# Bacterial Ribonuclease HII and a 66-Residue Minibinder: Residue Replacements at the Interface

The target is ribonuclease HII from Bacteria, an enzyme that cuts the RNA strand of RNA–DNA hybrids; the chain shown may be one domain of it.

Target sequence: MKKEDPNLSLFSFLDEDIICGVDEAGRGPLAGPVFAAAVILDPMRPIDGLRDSKKLTEVKRDALAIEIKQYALSWSIAQCSEEEIDSLNILQATMLAMRRAIEGLHVVPTLALIDGNRCPVTSVRSEAIIKGDDKVQAISAASILAKTARDHALGLLHIQYPHYAFDQHKGYPTALHLERLREHGVSPVHRKSYAPVRALLGGVTPANKV

The site combines a greasy surface (target Leu8, Phe11, Ile18, Leu73, Val107) with a loop at Asp42 to Arg45, a second loop at Leu105 to Val108, and an acidic residue, Glu16. The binder is a small helical protein.

Starting binder sequence: MSEAERFLDALLEEVESAPNLSPSRRRELRQMIREIKERLRSGSDSPRVIRLFIAVAVSLFRRYAR

Backbone model:
Amino acid sequence: MKKEDPNLSLFSFLDEDIICGVDEAGRGPLAGPVFAAAVILDPMRPIDGLRDSKKLTEVKRDALAIEIKQYALSWSIAQCSEEEIDSLNILQATMLAMRRAIEGLHVVPTLALIDGNRCPVTSVRSEAIIKGDDKVQAISAASILAKTARDHALGLLHIQYPHYAFDQHKGYPTALHLERLREHGVSPVHRKSYAPVRALLGGVTPANKV
Amino acid sequence: MSEAERFLDALLEEVESAPNLSPSRRRELRQMIREIKERLRSGSDSPRVIRLFIAVAVSLFRRYAR
């Protein structure tokens, strides 16, 4: 079979980008991983309600996550662990989670639209879209997938470490979370590089005698 | 016959003859290409949507046929 079929040589005339939307969840929490998602939507299987995702109840958001997974052309969810966050820092761990999400898509995108003001380092051409989850449906879908996946993971952590009420605050530094930290100490899933957690561990730094 | 339909016919021919495709991936690509052709013939989809689906089919074929 000839590999130079004249019709296949015309592939260079494909001018439509395969666009994924990318967003993260969980930069602010004191515990648990940071998540990211990438989504390529199907224009022939539209999903209602994506642009209102910020105001959704947990039940409605979970229902939309199911629809996204069913009707998207491709989607991927990735994370960086608490240990990776502590080793890198939250900005770089978030960028790595986004890269992992993009690379996990089974359909290779030609353009990634990233929520916010910074792009991950990846082989895929990327553009940052400030408030992209309000402006781009694929970013809104990624936001929903990242948040629902992270909320579920914190629910599982609550089962494993029930003293901290992770099912309520999802690891965020609420008054309840900080109270439980004072009462029970730091767990293995707390981000030790974050100030409230580091303070309970004694704030150890490498030192030339302070 | 449109240029897009000729392209899809050629792509389907390559999919059917490709030695490095699993049977399930060959069926997936065949079905995808057939659906694009049906939508193209119906005329109800915008040219942009058709181009997007063609681009997706080509991307998957290149990945699957490595």
């Amino acid at each position: 079979m000839k590999k130079e079929d004249p019709n296949l040589s015309l592939f260079s005339f494909l001018d439509e980008d395969i666009i994924c939307g990318v967003d993260e969840a969980g930069r602010g929490p004191l515990a648990g991983p940071v998540f990211a998602a990438a989504v390529i939507l199907d224009p022939m299987r539209p999903i209602d309600g994506l642009r209102d995702s910020k105001k959704l109840t947990e039940v409605k958001r979970d229902a939309l996550a199911i629809e996204i997974k069913q009707y998207a052309l491709s989607w991927s969810i990735a994370q960086c662990s608490e240990e990776e966050i502590d080793s890198l820092n939250i900005l770089q761990a978030t960028m790595l989670a986004m890269r992992r999400a993009i690379e996990g898509l089974h359909v290779v995108p030609t353009l990634a639209l990233i929520d916010g003001n910074r792009c991950p380092v990846t082989s895929v051409r990327s553009e940052a879209i400030i408030k992209g989850d309000d402006k781009v449906q694929a970013i809104s879908a990624a936001s929903i997938l990242a948040k629902t996946a992270r909320d579920h993971a914190l629910g599982l952590l609550h089962i494993q470490y029930p003293h901290y009420a992770f099912d309520q605050h999802k690891g965020y530094p609420t008054a309840l979370h900080l109270e439980r930290l004072r009462e029970h100490g730091v767990s293995p899933v707390h981000r030790k590089s974050y100030a409230p957690v580091r303070a309970l561990l004694g704030g150890v730094t490498p030192a030339n005698k302070v | 016959m449109s240029e897009a339909e000729r392209f899809l016919d050629a792509l389907l021919e390559e999919v059917e003859s490709a030695p490095n495709l699993s049977p399930s991936r060959r069926r997936e690509l065949r079905q995808m290409i057939r659906e694009i052709k049906e939508r193209l013939r119906s005329g109800s989809d915008s040219p942009r949507v058709i181009r997007l689906f063609i681009a997706v089919a080509v991307s998957l074929f290149r990945r699957y046929a490595r």

Its third helix supplies most of the contacts. Binder Leu52, Ala55 and Val56 lie against target Ile18, Phe53 reaches Met44 and Leu73, Arg48 and Arg51 pair with Glu16, and Leu60 and Arg63 meet the 105–108 loop. Nothing here was measured in a laboratory: the structures are computed, and each effect is called from a structure prediction model's own score for the interface. The starting design is the first running best.

1. Binder Ser59, on the third helix, lies lightly against target Ile18, Val107 and Val108. How would you describe the impact of p.Ser59Val on binding? Negative, most likely: the mutant is predicted to bind worse, and the running best stands. The model settles on no reliable placement for Val59, so contacts cannot explain the loss. One possibility is that the site misses serine's polar hydroxyl, which valine lacks.

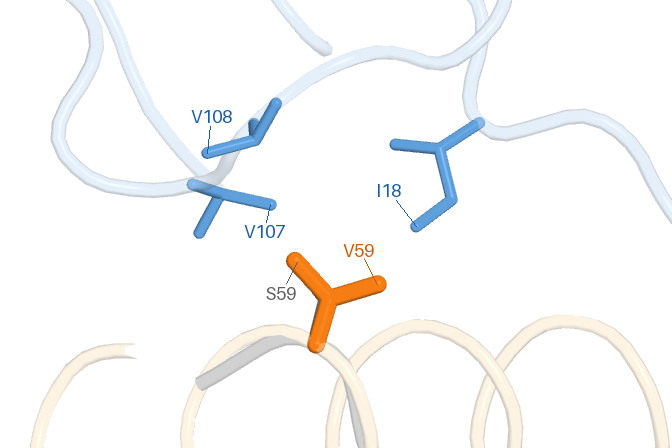
p.Ser59Val laid onto the earlier design's pose, with the old side chain gray, the new one orange and target Ile18, Val107 and Val108 blue. The close-ups each come from a single predicted structure, whose polar contacts are dashed; the discussion ignores those that don't recur across predictions.

2. Binder Glu13, on the first helix, has no lasting contact with the target. We are deciding which designs to keep, so should the p.Glu13Tyr mutant bind worse than the running best? No, about the same is predicted, and the replacement is not carried forward. The pose of Tyr13 is uncertain. A position with so little contact to lose probably has little influence.

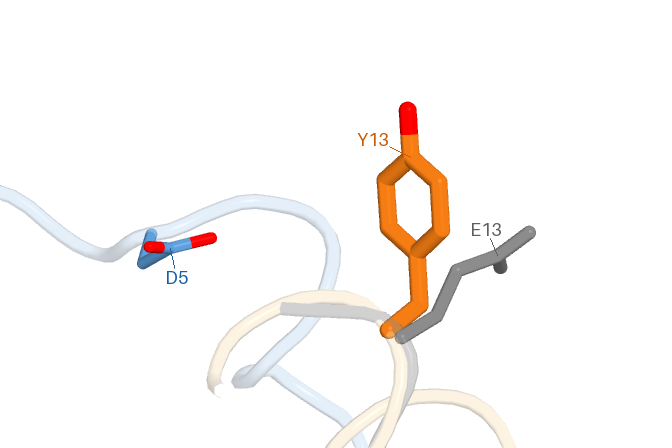
p.Glu13Tyr, shown with target Asp5.

3. Binder Leu52, on the third helix, rests against target Ile18 and Pro43. Does p.Leu52Asp reduce how well the binder holds onto the target? Yes, the predicted hold is reduced, and Leu52 stays. No dependable pose emerges for the mutant. Aspartate is charged and smaller than leucine, so it is probably a poor partner for these two apolar residues.

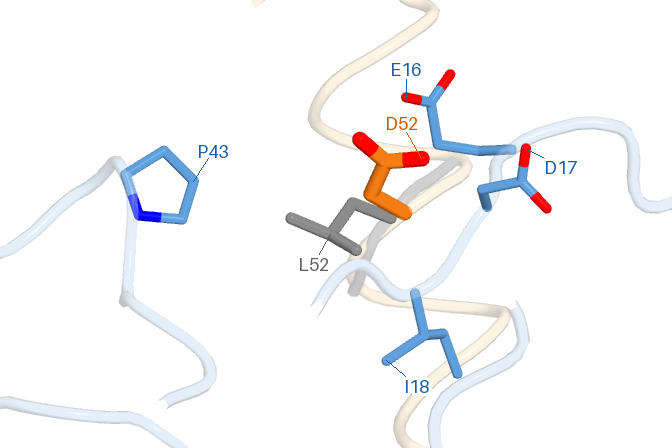
p.Leu52Asp laid onto the earlier design's pose, with target Glu16, Asp17, Ile18 and Pro43.

4. Binder Leu60, further along the same helix, covers target His106 and Val107. If p.Leu60Ile went into the binder, would the complex be more or less stable? Far more stable, by prediction, and this mutant becomes the running best. Ile60 keeps both contacts. Elsewhere, binder Glu28 gains a hydrogen bond to target His106, while Arg63 loses its bond to the His106 backbone. The two side chains match in size and polarity, so the contacts only partly explain so large a gain; the new Glu28 bond may contribute.

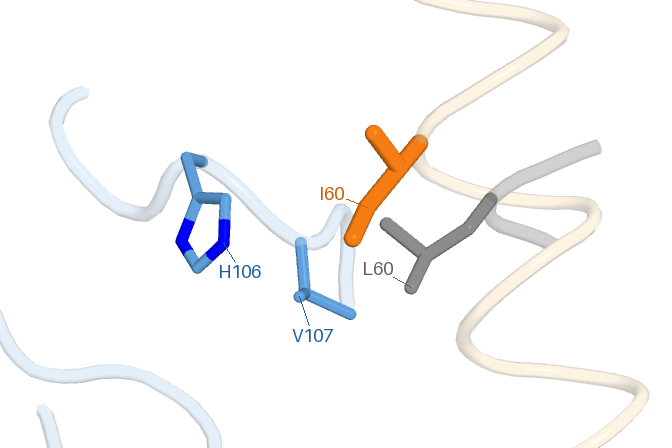
p.Leu60Ile, shown with target His106 and Val107.

5. In the running best, binder Phe7, on the first helix, touches target Leu10 and Phe13. How would you describe the impact of p.Phe7Ala on binding? Negligible, most likely, by the model's estimate; Phe7 is retained. Ala7 meets target Phe11 instead, and binder Arg51 and Ile54 gain contacts with Leu14, Ile54 also with Phe11. These gains perhaps offset the loss of the large aromatic ring.

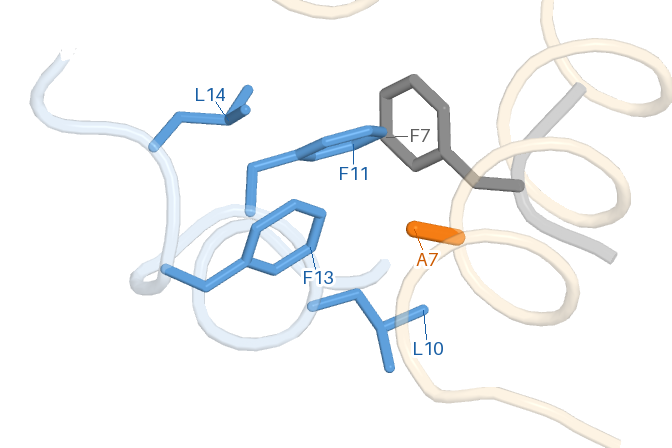
p.Phe7Ala, shown with target Leu10, Phe11, Phe13 and Leu14.

6. Binder Ala55, in the middle of the third helix, sits against target Ile18. Should the p.Ala55Lys mutant bind the target worse than the running best? Yes, far worse is predicted, and Ala55 remains. The model no longer offers a trustworthy arrangement. Lysine is long and positively charged, which probably suits neither the space alanine fills nor an apolar neighbor.

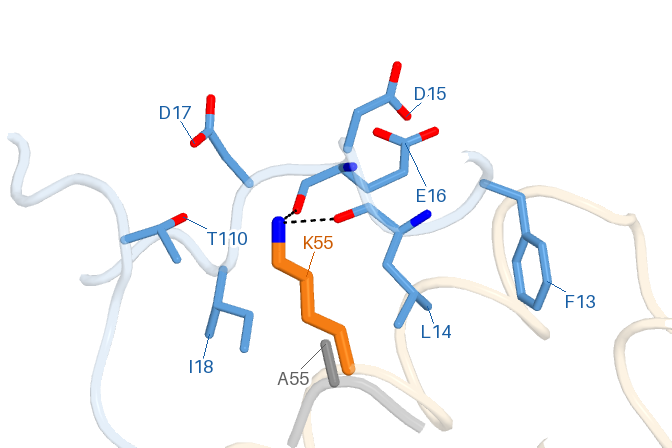
p.Ala55Lys, shown with target Phe13, Leu14, Asp15, Glu16, Asp17, Ile18 and Thr110.

7. Binder Arg39, on the second helix, lies over target Met44. Does p.Arg39Tyr loosen the binder's hold? No, the predicted hold is essentially unaffected, and the running best does not change. Tyr39 still covers Met44. Both side chains are large enough to do so, which may be why the exchange costs nothing.

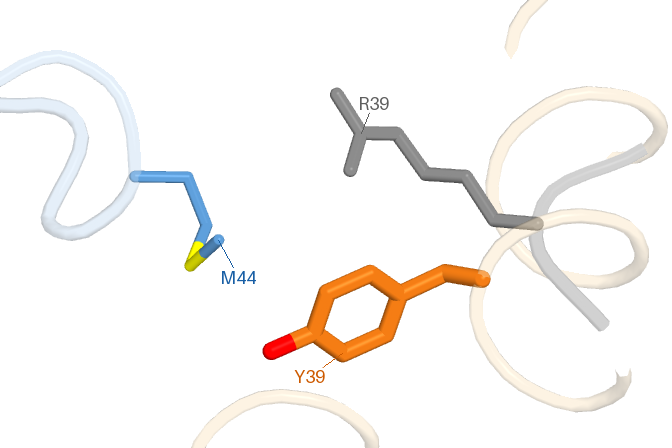
p.Arg39Tyr, shown with target Met44.

8. Binder Glu3, near the start of the first helix, just grazes target Phe13. With p.Glu3Met in place, would the complex be more or less stable? About equally stable, according to the prediction, so Glu3 is kept. Met3 makes an equally slight contact, now with target Leu10. One weak touch replaces another, which fits the lack of effect.

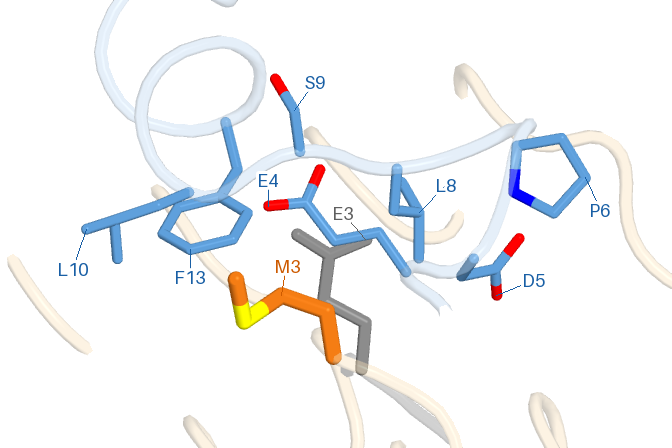
p.Glu3Met, shown with target Glu4, Asp5, Pro6, Leu8, Ser9, Leu10 and Phe13.

9. Four third-helix residues change together. Binder Arg51 forms a salt bridge with target Glu16, Ala55 touches Ile18, Val56 touches Ile18 and Val107, and Arg63 hydrogen-bonds to the backbone of Glu103 and Leu105 while lying against His106. How would you describe the impact of p.Arg51Pro + p.Ala55Val + p.Val56Ile + p.Arg63Lys on binding? Strongly negative, most likely, in the model's judgment; none is carried forward. The binding pose is lost to confident prediction. Proline disfavors helices and cannot replace arginine's charge, so it may contribute, but the four effects cannot be separated.

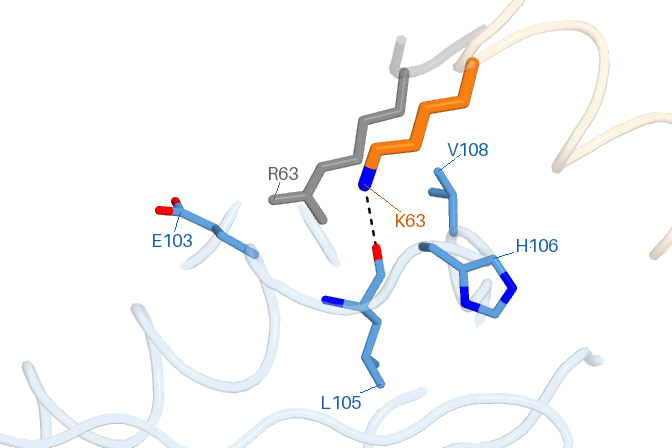
p.Arg63Lys, shown with target Glu103, Leu105, His106 and Val108.

10. Binder Phe7 touches target Leu10 and Phe13, Arg25 grazes His106, Leu52 meets Ile18 and Pro43, and Phe53 covers Asp42, Met44 and Leu73. Should the p.Phe7Ala + p.Arg25Gln + p.Leu52Ile + p.Phe53Ser mutant bind worse than the running best? Yes, worse is predicted, and the running best holds. Ser53 only skims Pro43 and Met44, Gln25 has no steady contact, and Ile52 trades Ile18 for Glu16. The Glu28 bond to His106 also disappears, although binder Glu35 gains a salt bridge with target Arg45. Since p.Phe7Ala alone is predicted neutral, the loss probably involves the other replacements, without showing which.

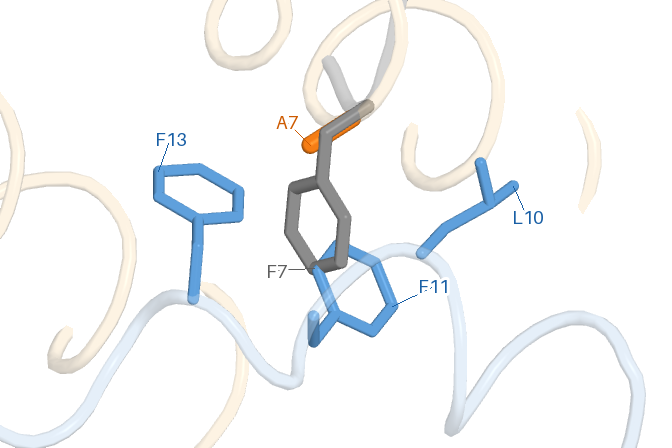
p.Phe7Ala, with the old binder laid onto the new pose and target Leu10, Phe11 and Phe13 drawn.

11. Binder Glu3 again has only its faint contact with target Phe13. Does p.Glu3His reduce how well the binder holds on? No, the hold is predicted to be much the same, and Glu3 stays. His3 grazes Phe13 just as lightly. The slight contact probably leaves little for side-chain chemistry to change.

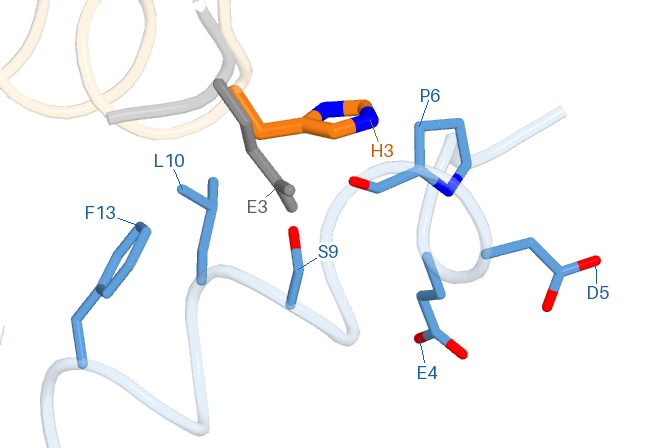
p.Glu3His, shown with target Glu4, Asp5, Pro6, Ser9, Leu10 and Phe13.

12. Binder Glu28 hydrogen-bonds to target His106, Arg48 forms a salt bridge with Glu16, Leu52 meets Ile18 and Pro43, and Phe53 covers Asp42, Met44 and Leu73. With p.Glu28Asp + p.Arg48Met + p.Leu52Met + p.Phe53Gln, would the complex be more or less stable? Much less stable, by prediction, so all four are dropped. No firm pose remains to inspect. Methionine at 48 cannot pair with Glu16's charge, a plausible part of the loss, but no single replacement can be blamed.

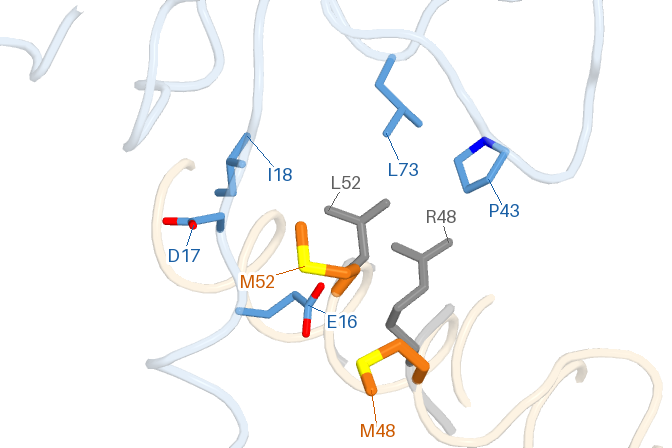
p.Leu52Met and p.Arg48Met laid onto the earlier design's pose, with target Glu16, Asp17, Ile18, Pro43 and Leu73.

13. Binder Phe7 touches target Leu10 and Phe13, Arg39 covers Met44, Leu52 meets Ile18 and Pro43, and Ser59 now hydrogen-bonds to the backbone of Val108. How would you describe the impact of p.Phe7Leu + p.Arg39Tyr + p.Leu52Met + p.Ser59Ile on binding? Severely negative, most likely, on the computed evidence; the running best is untouched. The mutant's pose is unreliable. Isoleucine, like valine earlier, lacks the hydroxyl of Ser59, which may matter, but the group does not isolate it.

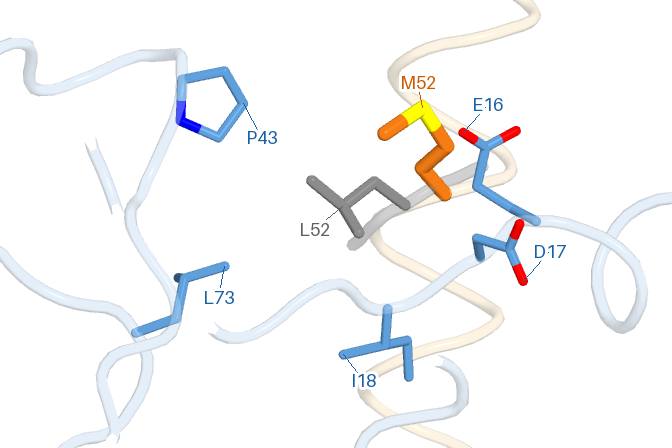
p.Leu52Met laid onto the earlier design's pose, with target Glu16, Asp17, Ile18, Pro43 and Leu73.

14. Binder Leu52 is changed alone once more, from its place against target Ile18 and Pro43. Should the p.Leu52Phe mutant bind worse than the running best? No, about the same is predicted, and Leu52 is kept. Phe52 holds both contacts and adds Leu73. Binder Val56 also gains Leu73, while Phe53 loses it. A larger apolar side chain seems to be tolerated here.

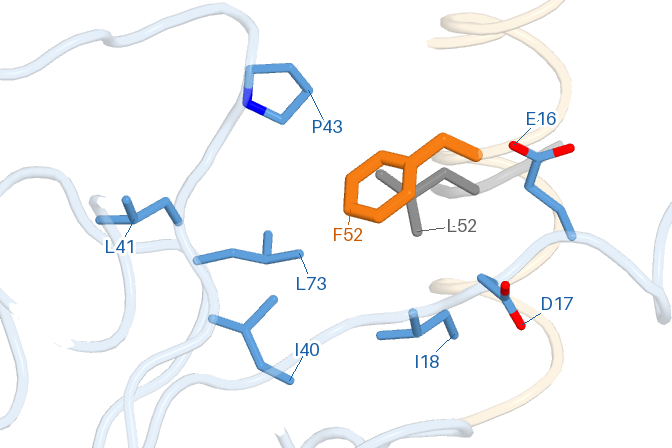
p.Leu52Phe, shown with target Glu16, Asp17, Ile18, Ile40, Leu41, Pro43 and Leu73.

15. Binder Glu3 grazes target Phe13, Asp45 touches Met44, Leu52 meets Ile18 and Pro43, and Ile60 covers His106 and Val107. Does p.Glu3Arg + p.Asp45Ala + p.Leu52Val + p.Ile60Leu weaken the hold? Yes, the predicted hold is much reduced, and the running best survives. The model gives no secure pose. Returning position 60 to leucine undoes a replacement that was favorable alone, so it probably contributes; the other shares are unknown.

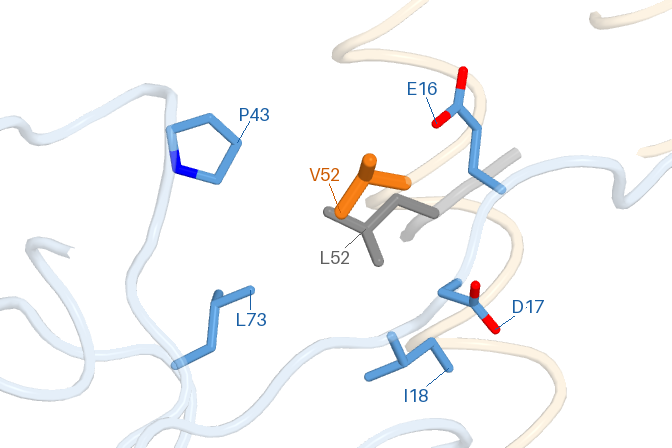
p.Leu52Val, shown with target Glu16, Asp17, Ile18, Pro43 and Leu73.

16. Binder Glu3 grazes target Phe13, Arg39 and Asp45 both touch Met44, and Phe53 covers Asp42, Met44 and Leu73. If p.Glu3Arg + p.Arg39Tyr + p.Asp45Ala + p.Phe53Leu went in, would the complex be more or less stable? More stable, by prediction, and all four enter the new running best. Arg3 skims Ser9 and Phe13, Tyr39 keeps Met44, and Leu53 keeps Met44 and Leu73. Ala45 has no steady contact. Binder Glu35 gains a salt bridge with target Arg45, which may help, though the gain cannot be assigned to any one replacement.

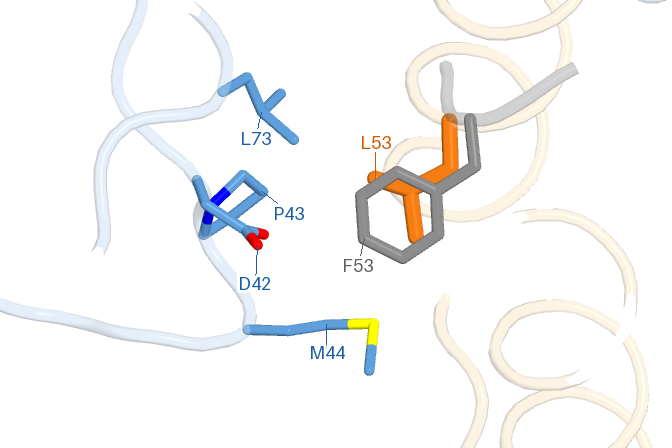
p.Phe53Leu, shown with target Asp42, Pro43, Met44 and Leu73.

17. Binder Glu28, on the second helix, hydrogen-bonds to target His106. How would you describe the impact of p.Glu28Leu on binding? Strongly negative, most likely, as the model sees it; Glu28 stays. Leu28 makes no steady contact, and binder Arg25 also loses its place against His106. Leucine's side chain cannot hydrogen-bond, which probably accounts for part of the loss.

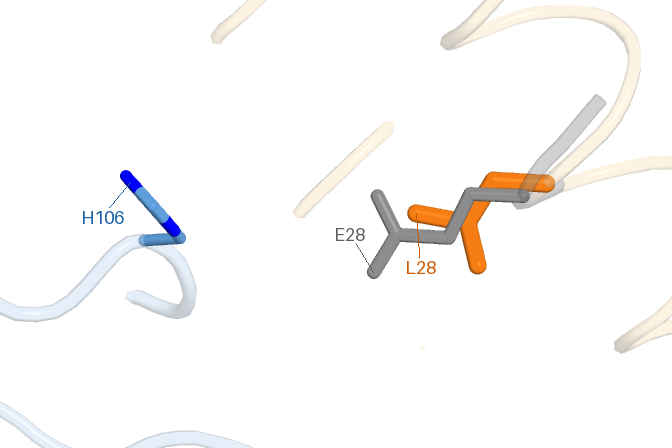
p.Glu28Leu, shown with target His106.

18. Binder Glu35, also on the second helix, forms a salt bridge with target Arg45. Should the p.Glu35Arg mutant bind worse than the running best? No, it is predicted to bind far better, and it becomes the running best. Arg35 lies against Arg45 despite the matching positive charges. The pose shifts, and binder Ala45 now touches target Met44. Charge alone would suggest the opposite result, so the contacts do not properly explain this gain.

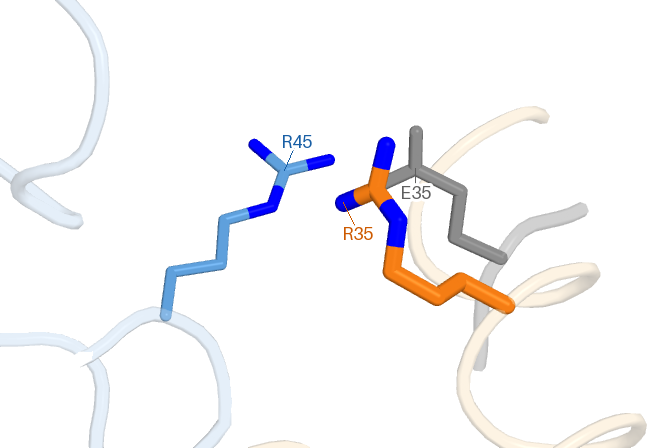
p.Glu35Arg, shown with target Arg45.

The overall best is this last mutant, predicted to bind far better than the starting design. It carries p.Glu3Arg + p.Glu35Arg + p.Arg39Tyr + p.Asp45Ala + p.Phe53Leu + p.Leu60Ile.

Final binder sequence: MSRAERFLDALLEEVESAPNLSPSRRRELRQMIRRIKEYLRSGSASPRVIRLLIAVAVSIFRRYAR

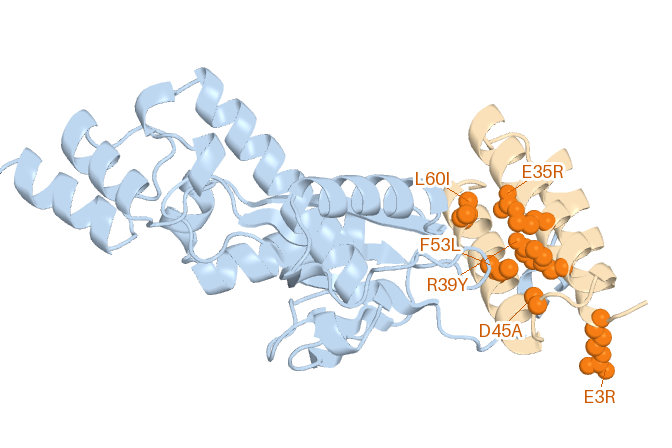
The whole final complex, with the target pale blue, the binder pale orange and the side chains that differ from the start shown as orange spheres.

What does this target want from a binder? The predictions favor a third helix with an apolar face. Position 52 accepts leucine or phenylalanine but not aspartate; isoleucine, valine and methionine there appear only in losing groups, so they remain unresolved. Position 55 favors small, uncharged alanine over lysine. Position 60 favors isoleucine over leucine. At 53, leucine belongs to a winning group and the polar serine and glutamine to losing ones, a tentative case for an apolar residue.

Polar partners matter too. The predictions favor glutamate at 28, facing target His106, and serine over valine at 59, near Val108. Arginines at 48 and 51 suit acidic Glu16, and Arg63 serves the Leu105 backbone, but their replacements were never tested alone. Arginine at 35 is strongly favored over glutamate, for reasons the contacts leave open.

Positions 3, 7, 13 and 39 tolerate the single replacements tried, so they offer room for change. What to avoid is a charge at 52, lysine at 55, and the loss of hydrogen-bonding side chains at 28 and probably 59.